The starting design is a 67-residue minibinder with three helices, set against the gamma subunit of dissimilatory-type sulfite reductase from Lawsonia intracellularis.

Target sequence: MAEVIYKGKNFEVDEDGFLLNFENWGPEWVDYVKESEGISEVTDAHRKIIEFLQDYYKKNGIAPMVRIISKNTGYKLKEIYEFFPSGPGKGACRMAGLPKPTGCV

Starting binder: GEEEEEDFKALYEIFADWLKKNGIELYEQSIKELYKLFIKWYKEKGSSPGEFEATWEYILEQYKKNQ

In silico complex, binder last:
């Protein structure tokens, strides 16, 4: 277990920096990930992808494939990777407060 | 189909661009070295293991066509 302290808030994270307790997810976590990823601004596009990820995970217990994100949000794959330079896993899922994508080979 | 092909083409281009940003030309690598690079890229960027093998097969096929 590790901790991130950001603007006076403590977040417990796994060894790869993913949030351990979703109940602590909120604007400060999003802002922290934005800064750590070098994203200049959290836009409506970022929020739409994050909201889809959270809803999908709630219903299915796993993160979606990037092609599913693209189909359901309307953003092209290249756009998703532009919005989240570290990709849909380490970028988008982490900002969304989801655990590290499991089932990676 | 046609949408699936476009998706894999986009992933191939994203991977190729990532290689270029790291000073690596895709077609100059051996297949073994390219696979190691693909594993590294996918571990950092992928959201799900379900597309790993299909994406690699597409990349490998494009690599072979351009040799």
């Amino acid at each position: 277990m590790a901790e991130v302290i950001y603007k006076g808030k403590n977040f417990e994270v796994d060894e790869d920096g993913f949030l351990l307790n979703f109940e602590n997810w909120g604007p400060e976590w999003v802002d922290y990930v934005k800064e750590s990823e070098g994203i200049s601004e959290v836009t409506d596009a970022h929020r739409k992808i994050i909201e889809f990820l959270q809803d999908y995970y709630k219903k299915n217990g796993i993160a979606p494939m990037v092609r599913i994100i693209s189909k359901n949000t309307g953003y092209k794959l290249k756009e998703i990777y532009e919005f989240f330079p570290s990709g849909p896993g380490k970028g988008a899922c982490r900002m969304a407060g989801l655990p590290k994508p499991t089932g990676c080979v | 189909g046609e949408e699936e092909e476009e998706d894999f083409k986009a992933l191939y281009e994203i991977f190729a661009d990532w290689l270029k940003k790291n000073g690596i030309e895709l077609y100059e690598q051996s297949i073994k070295e390219l696979y190691k690079l693909f594993i590294k890229w996918y571990k950092e960027k992928g959201s799900s293991p379900g597309e790993f093998e299909a994406t690699w097969e597409y990349i490998l096929e494009q690599y072979k066509k351009n040799q």

In the binder's first helix, E4 and D7 form salt bridges with target R67, and E13 with target K78, while A10, L11 and I14 cover the target patch of L77, K78 and Y81. Binder K45 ends the second helix against target Y81. The following loop and third helix lie along target M65, R67, G103 and V105.

Every structure and outcome here is computed, with effects judged from a predicted interface and nothing measured in a lab. Mutations are in the binder, and each variant is compared with the baseline, the best design up to that point.

Does the combination of Y12T, K43R and E53K favour or disfavour binding? It is predicted to favour binding, and this variant becomes the baseline. R43, in the second helix, reaches target V105, where lysine made no lasting contact, perhaps because arginine offers a broader surface. Positions 12 and 53 stay off the target, and binder E51 trades its salt bridge with R67 for a hydrogen bond to that residue's backbone. No single mutation can be credited.

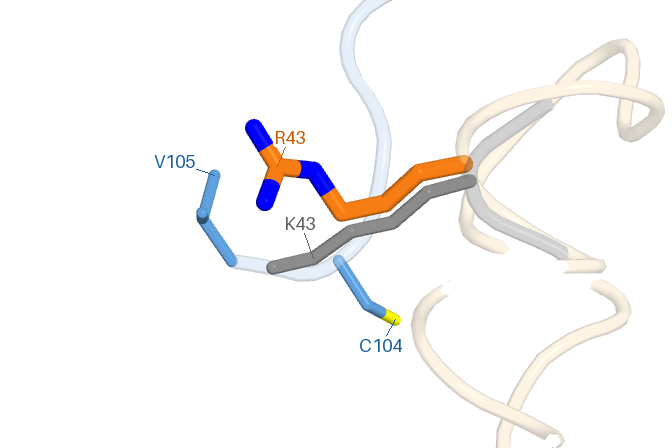
K43R beside target C104 and V105, with the old side chain gray, the new one orange and target residues blue. Each close-up shows one of several predicted models, with close polar atoms joined by dashes; the description keeps to bonds found in a majority of the models.

Is the variant with E3Q, E13Q and F52M a better binder than the baseline? No, it is predicted to be poorer, and its placement is uncertain. Binder E3 only grazes target K71, and F52 has no stable contact in this baseline. The likeliest cost is at E13, since neutral glutamine cannot keep the salt bridge to target K78.

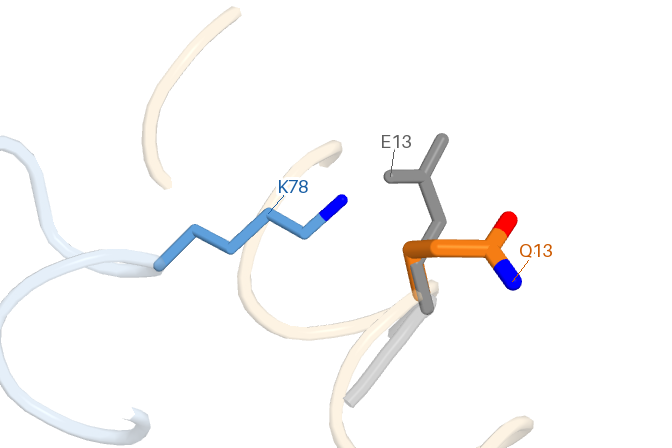
E13Q beside target K78.

How does the variant with L11E, E13L and S48N bind? It is modelled as binding much more weakly, with no reliable position on the target. Glutamate puts a charge where binder L11 rests on target L77 and Y81, while leucine removes the charge that pairs with K78. Either could outweigh the change at S48, a loop residue that only skims the target.

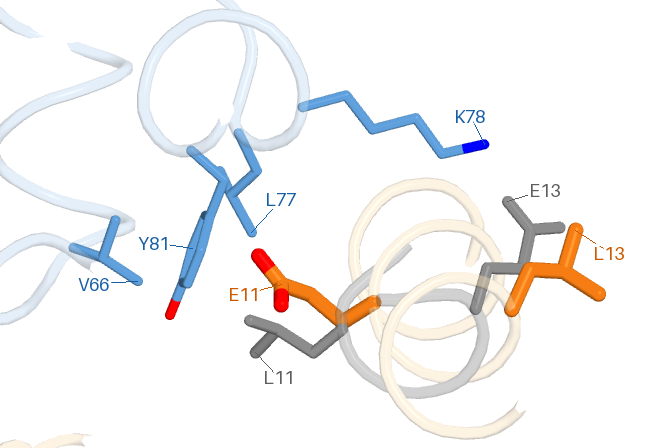
L11E and E13L, overlaid on the earlier pose, with target L77, K78 and Y81.

Are I14W, S48H and P49F together beneficial, detrimental or neutral? The prediction is strongly detrimental, and the docking is unresolved. In the baseline, binder I14 fits against target K78 and Y81, and P49 against T102 and G103. All three replacements bring larger, aromatic rings, which may crowd both the helix and the loop contacts.

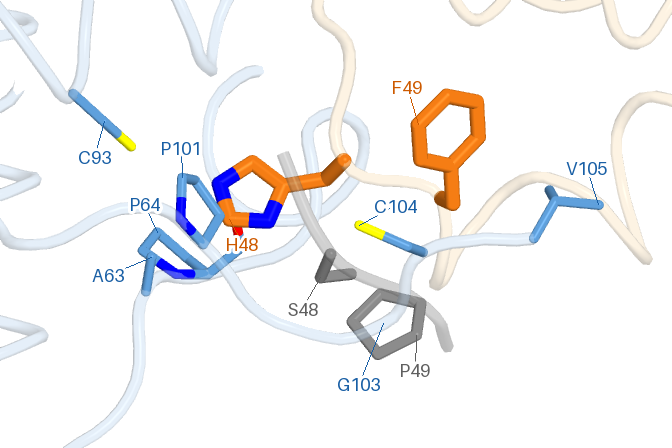
S48H and P49F near target A63, P64, P101 and G103.

Would L11W with E51S count as affinity-enhancing, affinity-reducing or neutral? It is computed to be sharply affinity-reducing, with no dependable binding arrangement. Binder E51, in the third helix, lies on target M65 and hydrogen-bonds to the backbone of V66 and R67. Serine is probably too short to do this, and tryptophan may overfill L11's place against L77 and Y81.

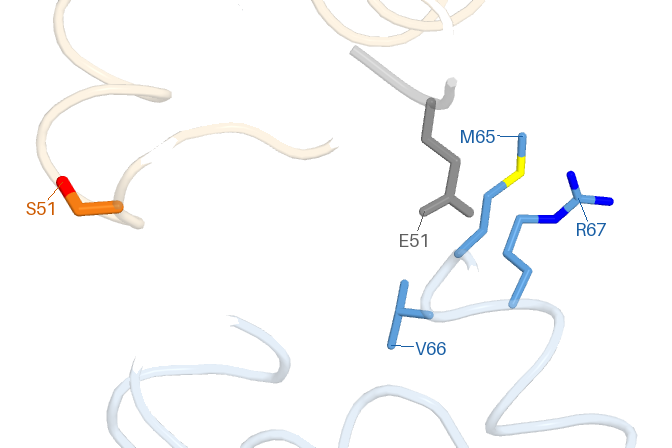
E51S, overlaid on the earlier pose, with target M65, V66 and R67.

Is it true that D7W and G46V change binding very little? No, predicted binding deteriorates, and the binder's position becomes doubtful. Binder D7 touches target L77 and forms a salt bridge with R67, which tryptophan cannot do. Valine may also strain the loop where G46 passes target P88 and G89.

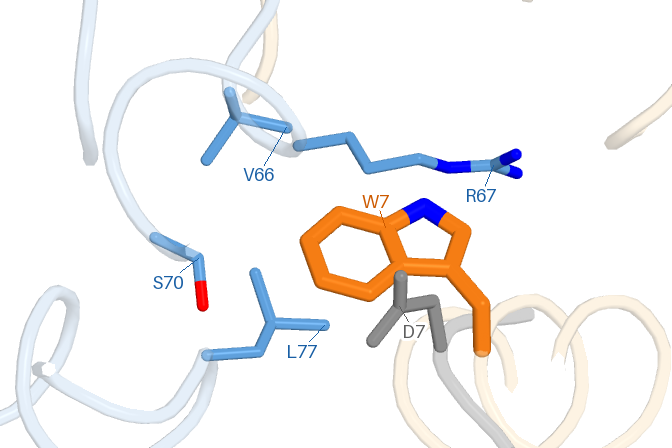
D7W near target R67 and L77.

Do K45W and S47V favour binding? They are expected to disfavour it, and the complex is poorly defined. Binder K45 lies along target Y81, S86 and G87, with a backbone hydrogen bond to G89 that a bulky ring might disturb. Binder S47 hydrogen-bonds to the backbone of P64 and V66, and valine has no hydroxyl to offer there.

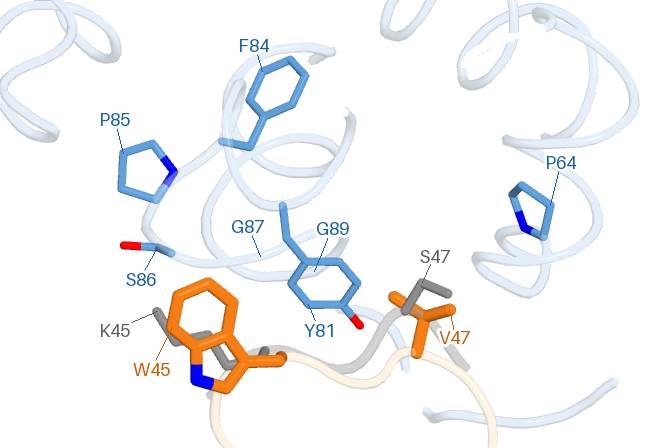
K45W and S47V near target P64, Y81, S86 and G89.

Do D7E, E13D and G50Y make a better binder? No, they make a far poorer one in the prediction, without a settled placement. Both acidic positions keep their charge but change length, so the salt bridges to target R67 and K78 may depend on reach. However, tyrosine at loop position 50, where glycine just brushes target M65, could explain the loss by itself.

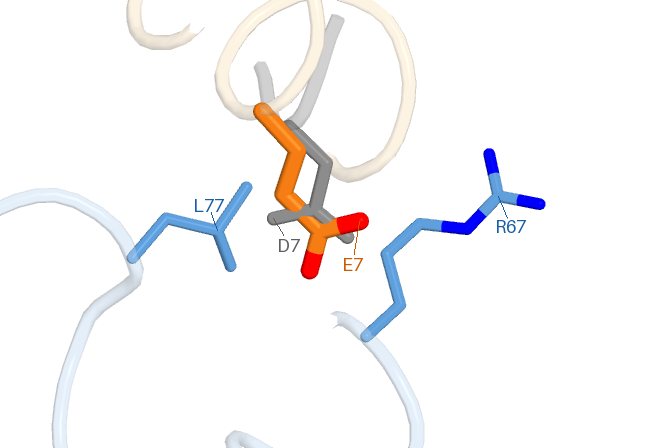
D7E beside target R67 and L77.

How does binding with D7K and E13P compare with the baseline? It is predicted to be much weaker, and no trustworthy complex emerges. Both first-helix salt bridges lose their acid. Lysine puts a positive charge opposite target R67, and proline, besides offering K78 no partner, tends to break helices.

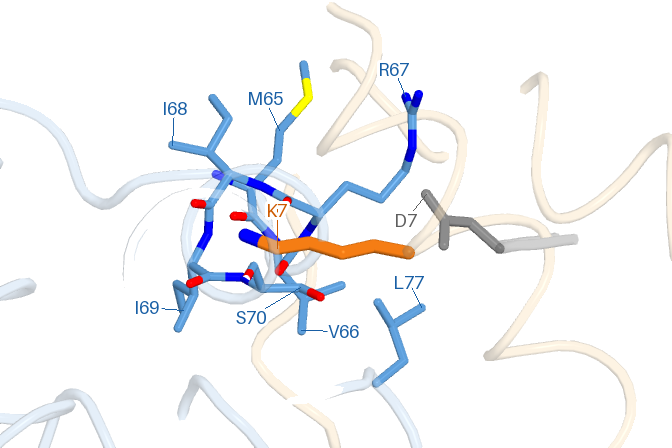
D7K, overlaid on the earlier pose, with target V66, R67 and L77.

Which label suits D7L with S47M: beneficial, detrimental or neutral? Strongly detrimental, by the prediction, with the binding geometry left unclear. Leucine might suit target L77, but it gives up D7's pairing with R67. Methionine puts a long nonpolar chain where binder S47 meets the backbone of P64 and V66, so both sites probably lose polar contacts.

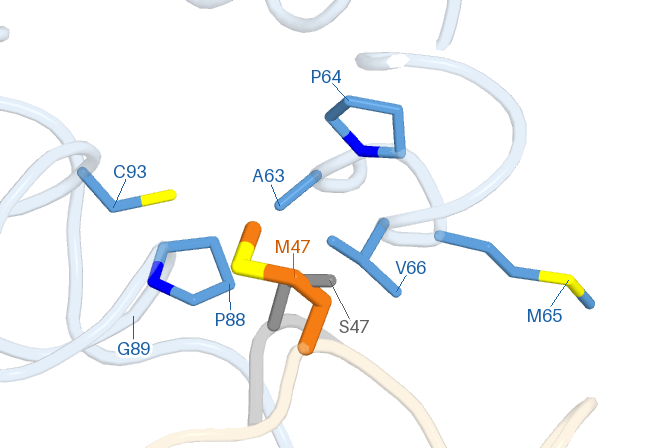
S47M among target P64, V66, P88 and G89.

Does the set R43K, G46I and S48T enhance affinity, reduce it or leave it alone? It greatly reduces predicted affinity, and the binder cannot be placed reliably. Position 43 returns to lysine, which made no lasting contact with target V105. Isoleucine and threonine both branch near the backbone and may be awkward in a loop that runs close to target P64 and P88.

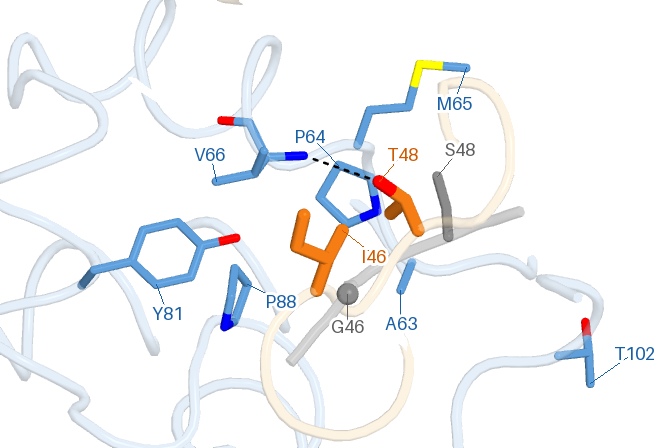
S48T and G46I near target P64, M65 and P88.

True or false: do K45T and S47T leave binding about the same? False, since predicted binding improves greatly, and this variant is the new baseline. T45 loses lysine's hydrogen bond to the backbone of target P85, but keeps the contacts with Y81, S86 and G87 and the backbone bond to G89. T47 keeps the hydrogen bond to P64, drops the one to V66 and adds contact with P101.

Elsewhere, binder A10 meets target L77, W41 meets Y81, and E44 forms a backbone hydrogen bond with K90. The shorter residue at 45 may let the second helix sit closer, though the two mutations are not separated here.

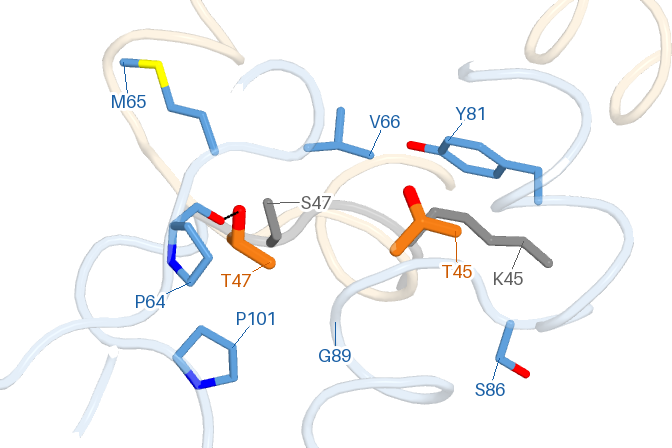
S47T and K45T near target P64, Y81, G89 and P101.

What do G46A and T47S do for binding? They are predicted to favour it, and both pass into the baseline. Alanine lightly touches target P88 and C104 as well as G89 and P101, which glycine already brushed. The restored serine keeps the P64 hydrogen bond and P88 contact but loses P101, and the bond from binder E44 to K90 disappears. The contacts do not clearly explain the gain, although alanine may steady the loop.

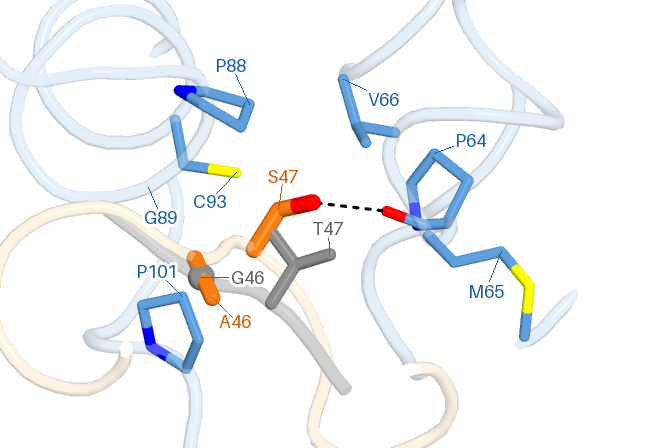
T47S and G46A near target P64, P88, G89 and P101.

Is the version with S47T and S48N the better binder? No, it is modelled as poorer. Yet T47 adds contact with target C93, N48 stays on M65 and hydrogen-bonds to the backbone of A63, and the bond from binder E44 to K90 returns. These added contacts do not account for the decline.

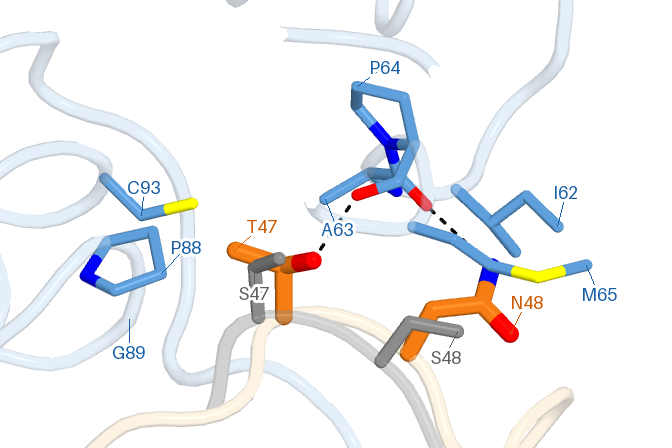
S47T and S48N near target A63, P64, M65 and C93.

How tightly does the variant with S47T and T55V bind? Far more weakly than the baseline, in the computed complex. T47 keeps serine's contacts, and third-helix position 55 stays off the target. However, binder T45 leaves target S86 for Y81, S48 leaves M65, and E51 loses its hydrogen bond to V66 while gaining a salt bridge with R67. This suggests a less favourable seating, but the cause is unclear.

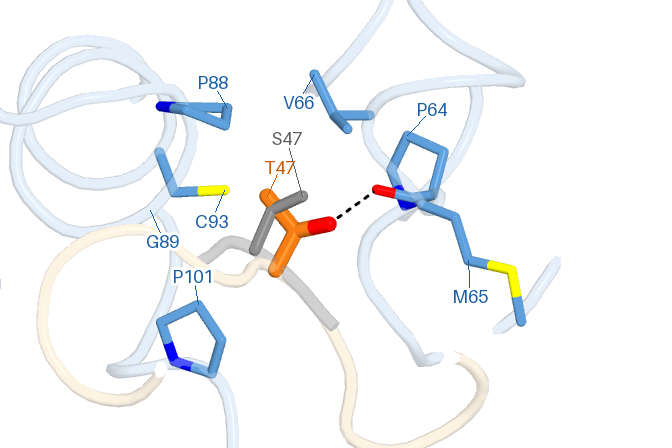
S47T near target P64, V66 and P88.

Is S47T with P49S beneficial, detrimental or neutral? It is predicted to be highly detrimental, with no well-defined docking. Binder P49 rests on target G103, and its ring restricts the loop's backbone. Threonine at 47 has been accommodated before, so losing that rigidity is a plausible cause.

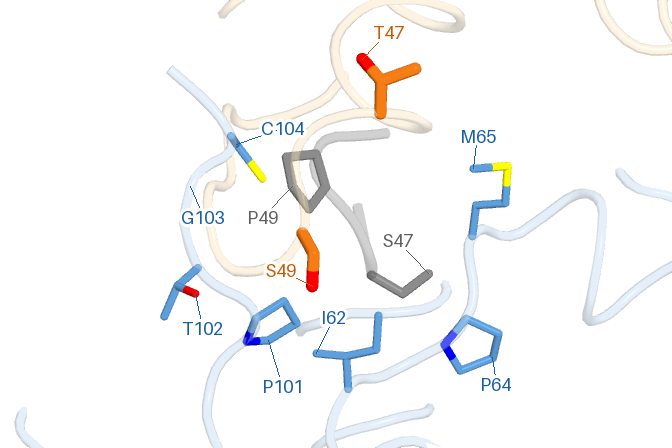
S47T and P49S, overlaid on the earlier pose, with target P64, P101 and G103.

How should Y27E, S47T and S48N together be classed for affinity? They are expected to be strongly affinity-reducing, and the placement is unreliable. S47T and S48N alone give a smaller decline and a defined complex, which points to Y27E for the extra loss. Binder Y27 lies in a loop without stable target contact, so it may instead support the binder's fold.

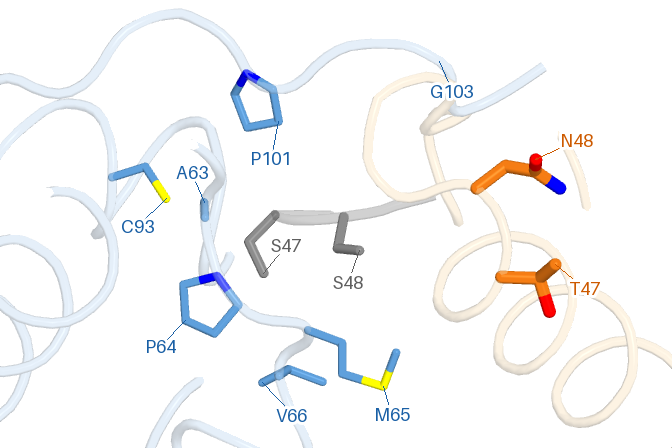
S47T and S48N, overlaid on the earlier pose, with target A63, P64 and M65.

Would it be true to say that T45F and P49N make little difference? No, modelled binding deteriorates badly, leaving the position uncertain. Binder T45 touches target S86 and makes the backbone bond to G89. Phenylalanine may crowd that approach, as tryptophan may have done, while asparagine removes the proline ring from beside G103.

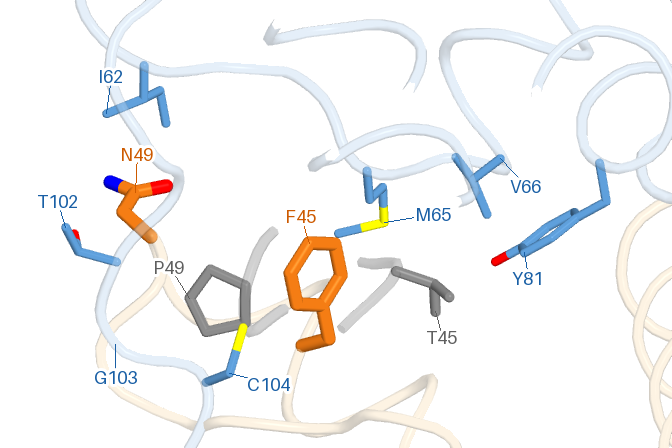
T45F and P49N, overlaid on the earlier pose, with target Y81, T102 and G103.

Does L11D with A46L favour or disfavour binding? It strongly disfavours predicted binding, and no convincing arrangement is found. Aspartate puts a short, charged group against target L77 and Y81, where leucine supplies nonpolar contact. Leucine at 46 may be too large for alanine's place among P88, G89, P101 and C104.

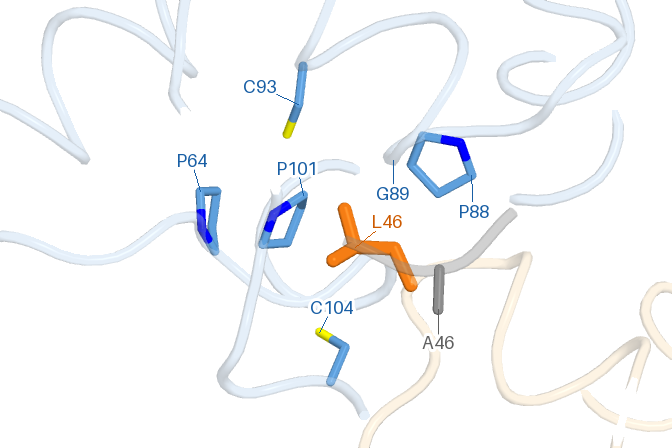
A46L among target P88, G89, P101 and C104.

The best design overall is the baseline reached with G46A and T47S. It differs from the start by Y12T, K43R, K45T, G46A and E53K, and is predicted to bind far better, with a confidently modelled interface.

Final binder: GEEEEEDFKALTEIFADWLKKNGIELYEQSIKELYKLFIKWYRETASSPGEFKATWEYILEQYKKNQ

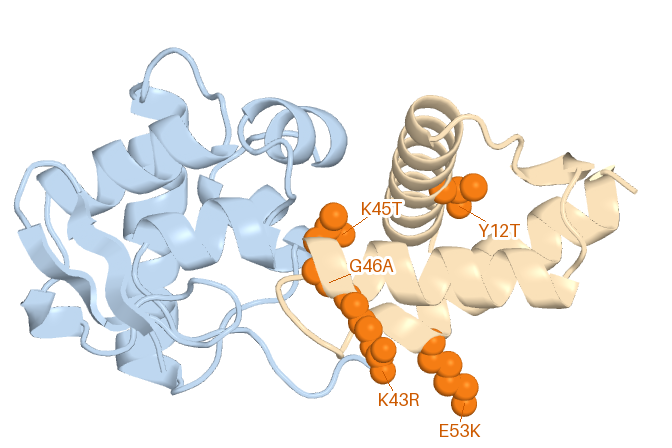
The final complex, with the target pale blue, the binder pale orange and side chains that differ from the start as orange spheres.

What does this target want from a binder? The predictions favour a first helix with nonpolar A10, L11 and I14 on the target's L77 and Y81 patch, flanked by acidic D7 and E13 to pair with R67 and K78. Binder F8 adds contact with R67, W41 with Y81, and R43 and F52 with V105.

Around the loop, they favour compact residues: T45 with its backbone bonded to target G89, alanine at 46, a small hydroxyl side chain at 47 for the P64 backbone, S48 on M65 and P49 on G103. Binder E51 then reaches the backbone of V66 and R67.

Because mutations come in groups, the cautions are inferences. The predictions argue against removing either first-helix acid, putting charge at 11, replacing P49 or Y27, and adding bulky side chains at 14 or from 45 to 50.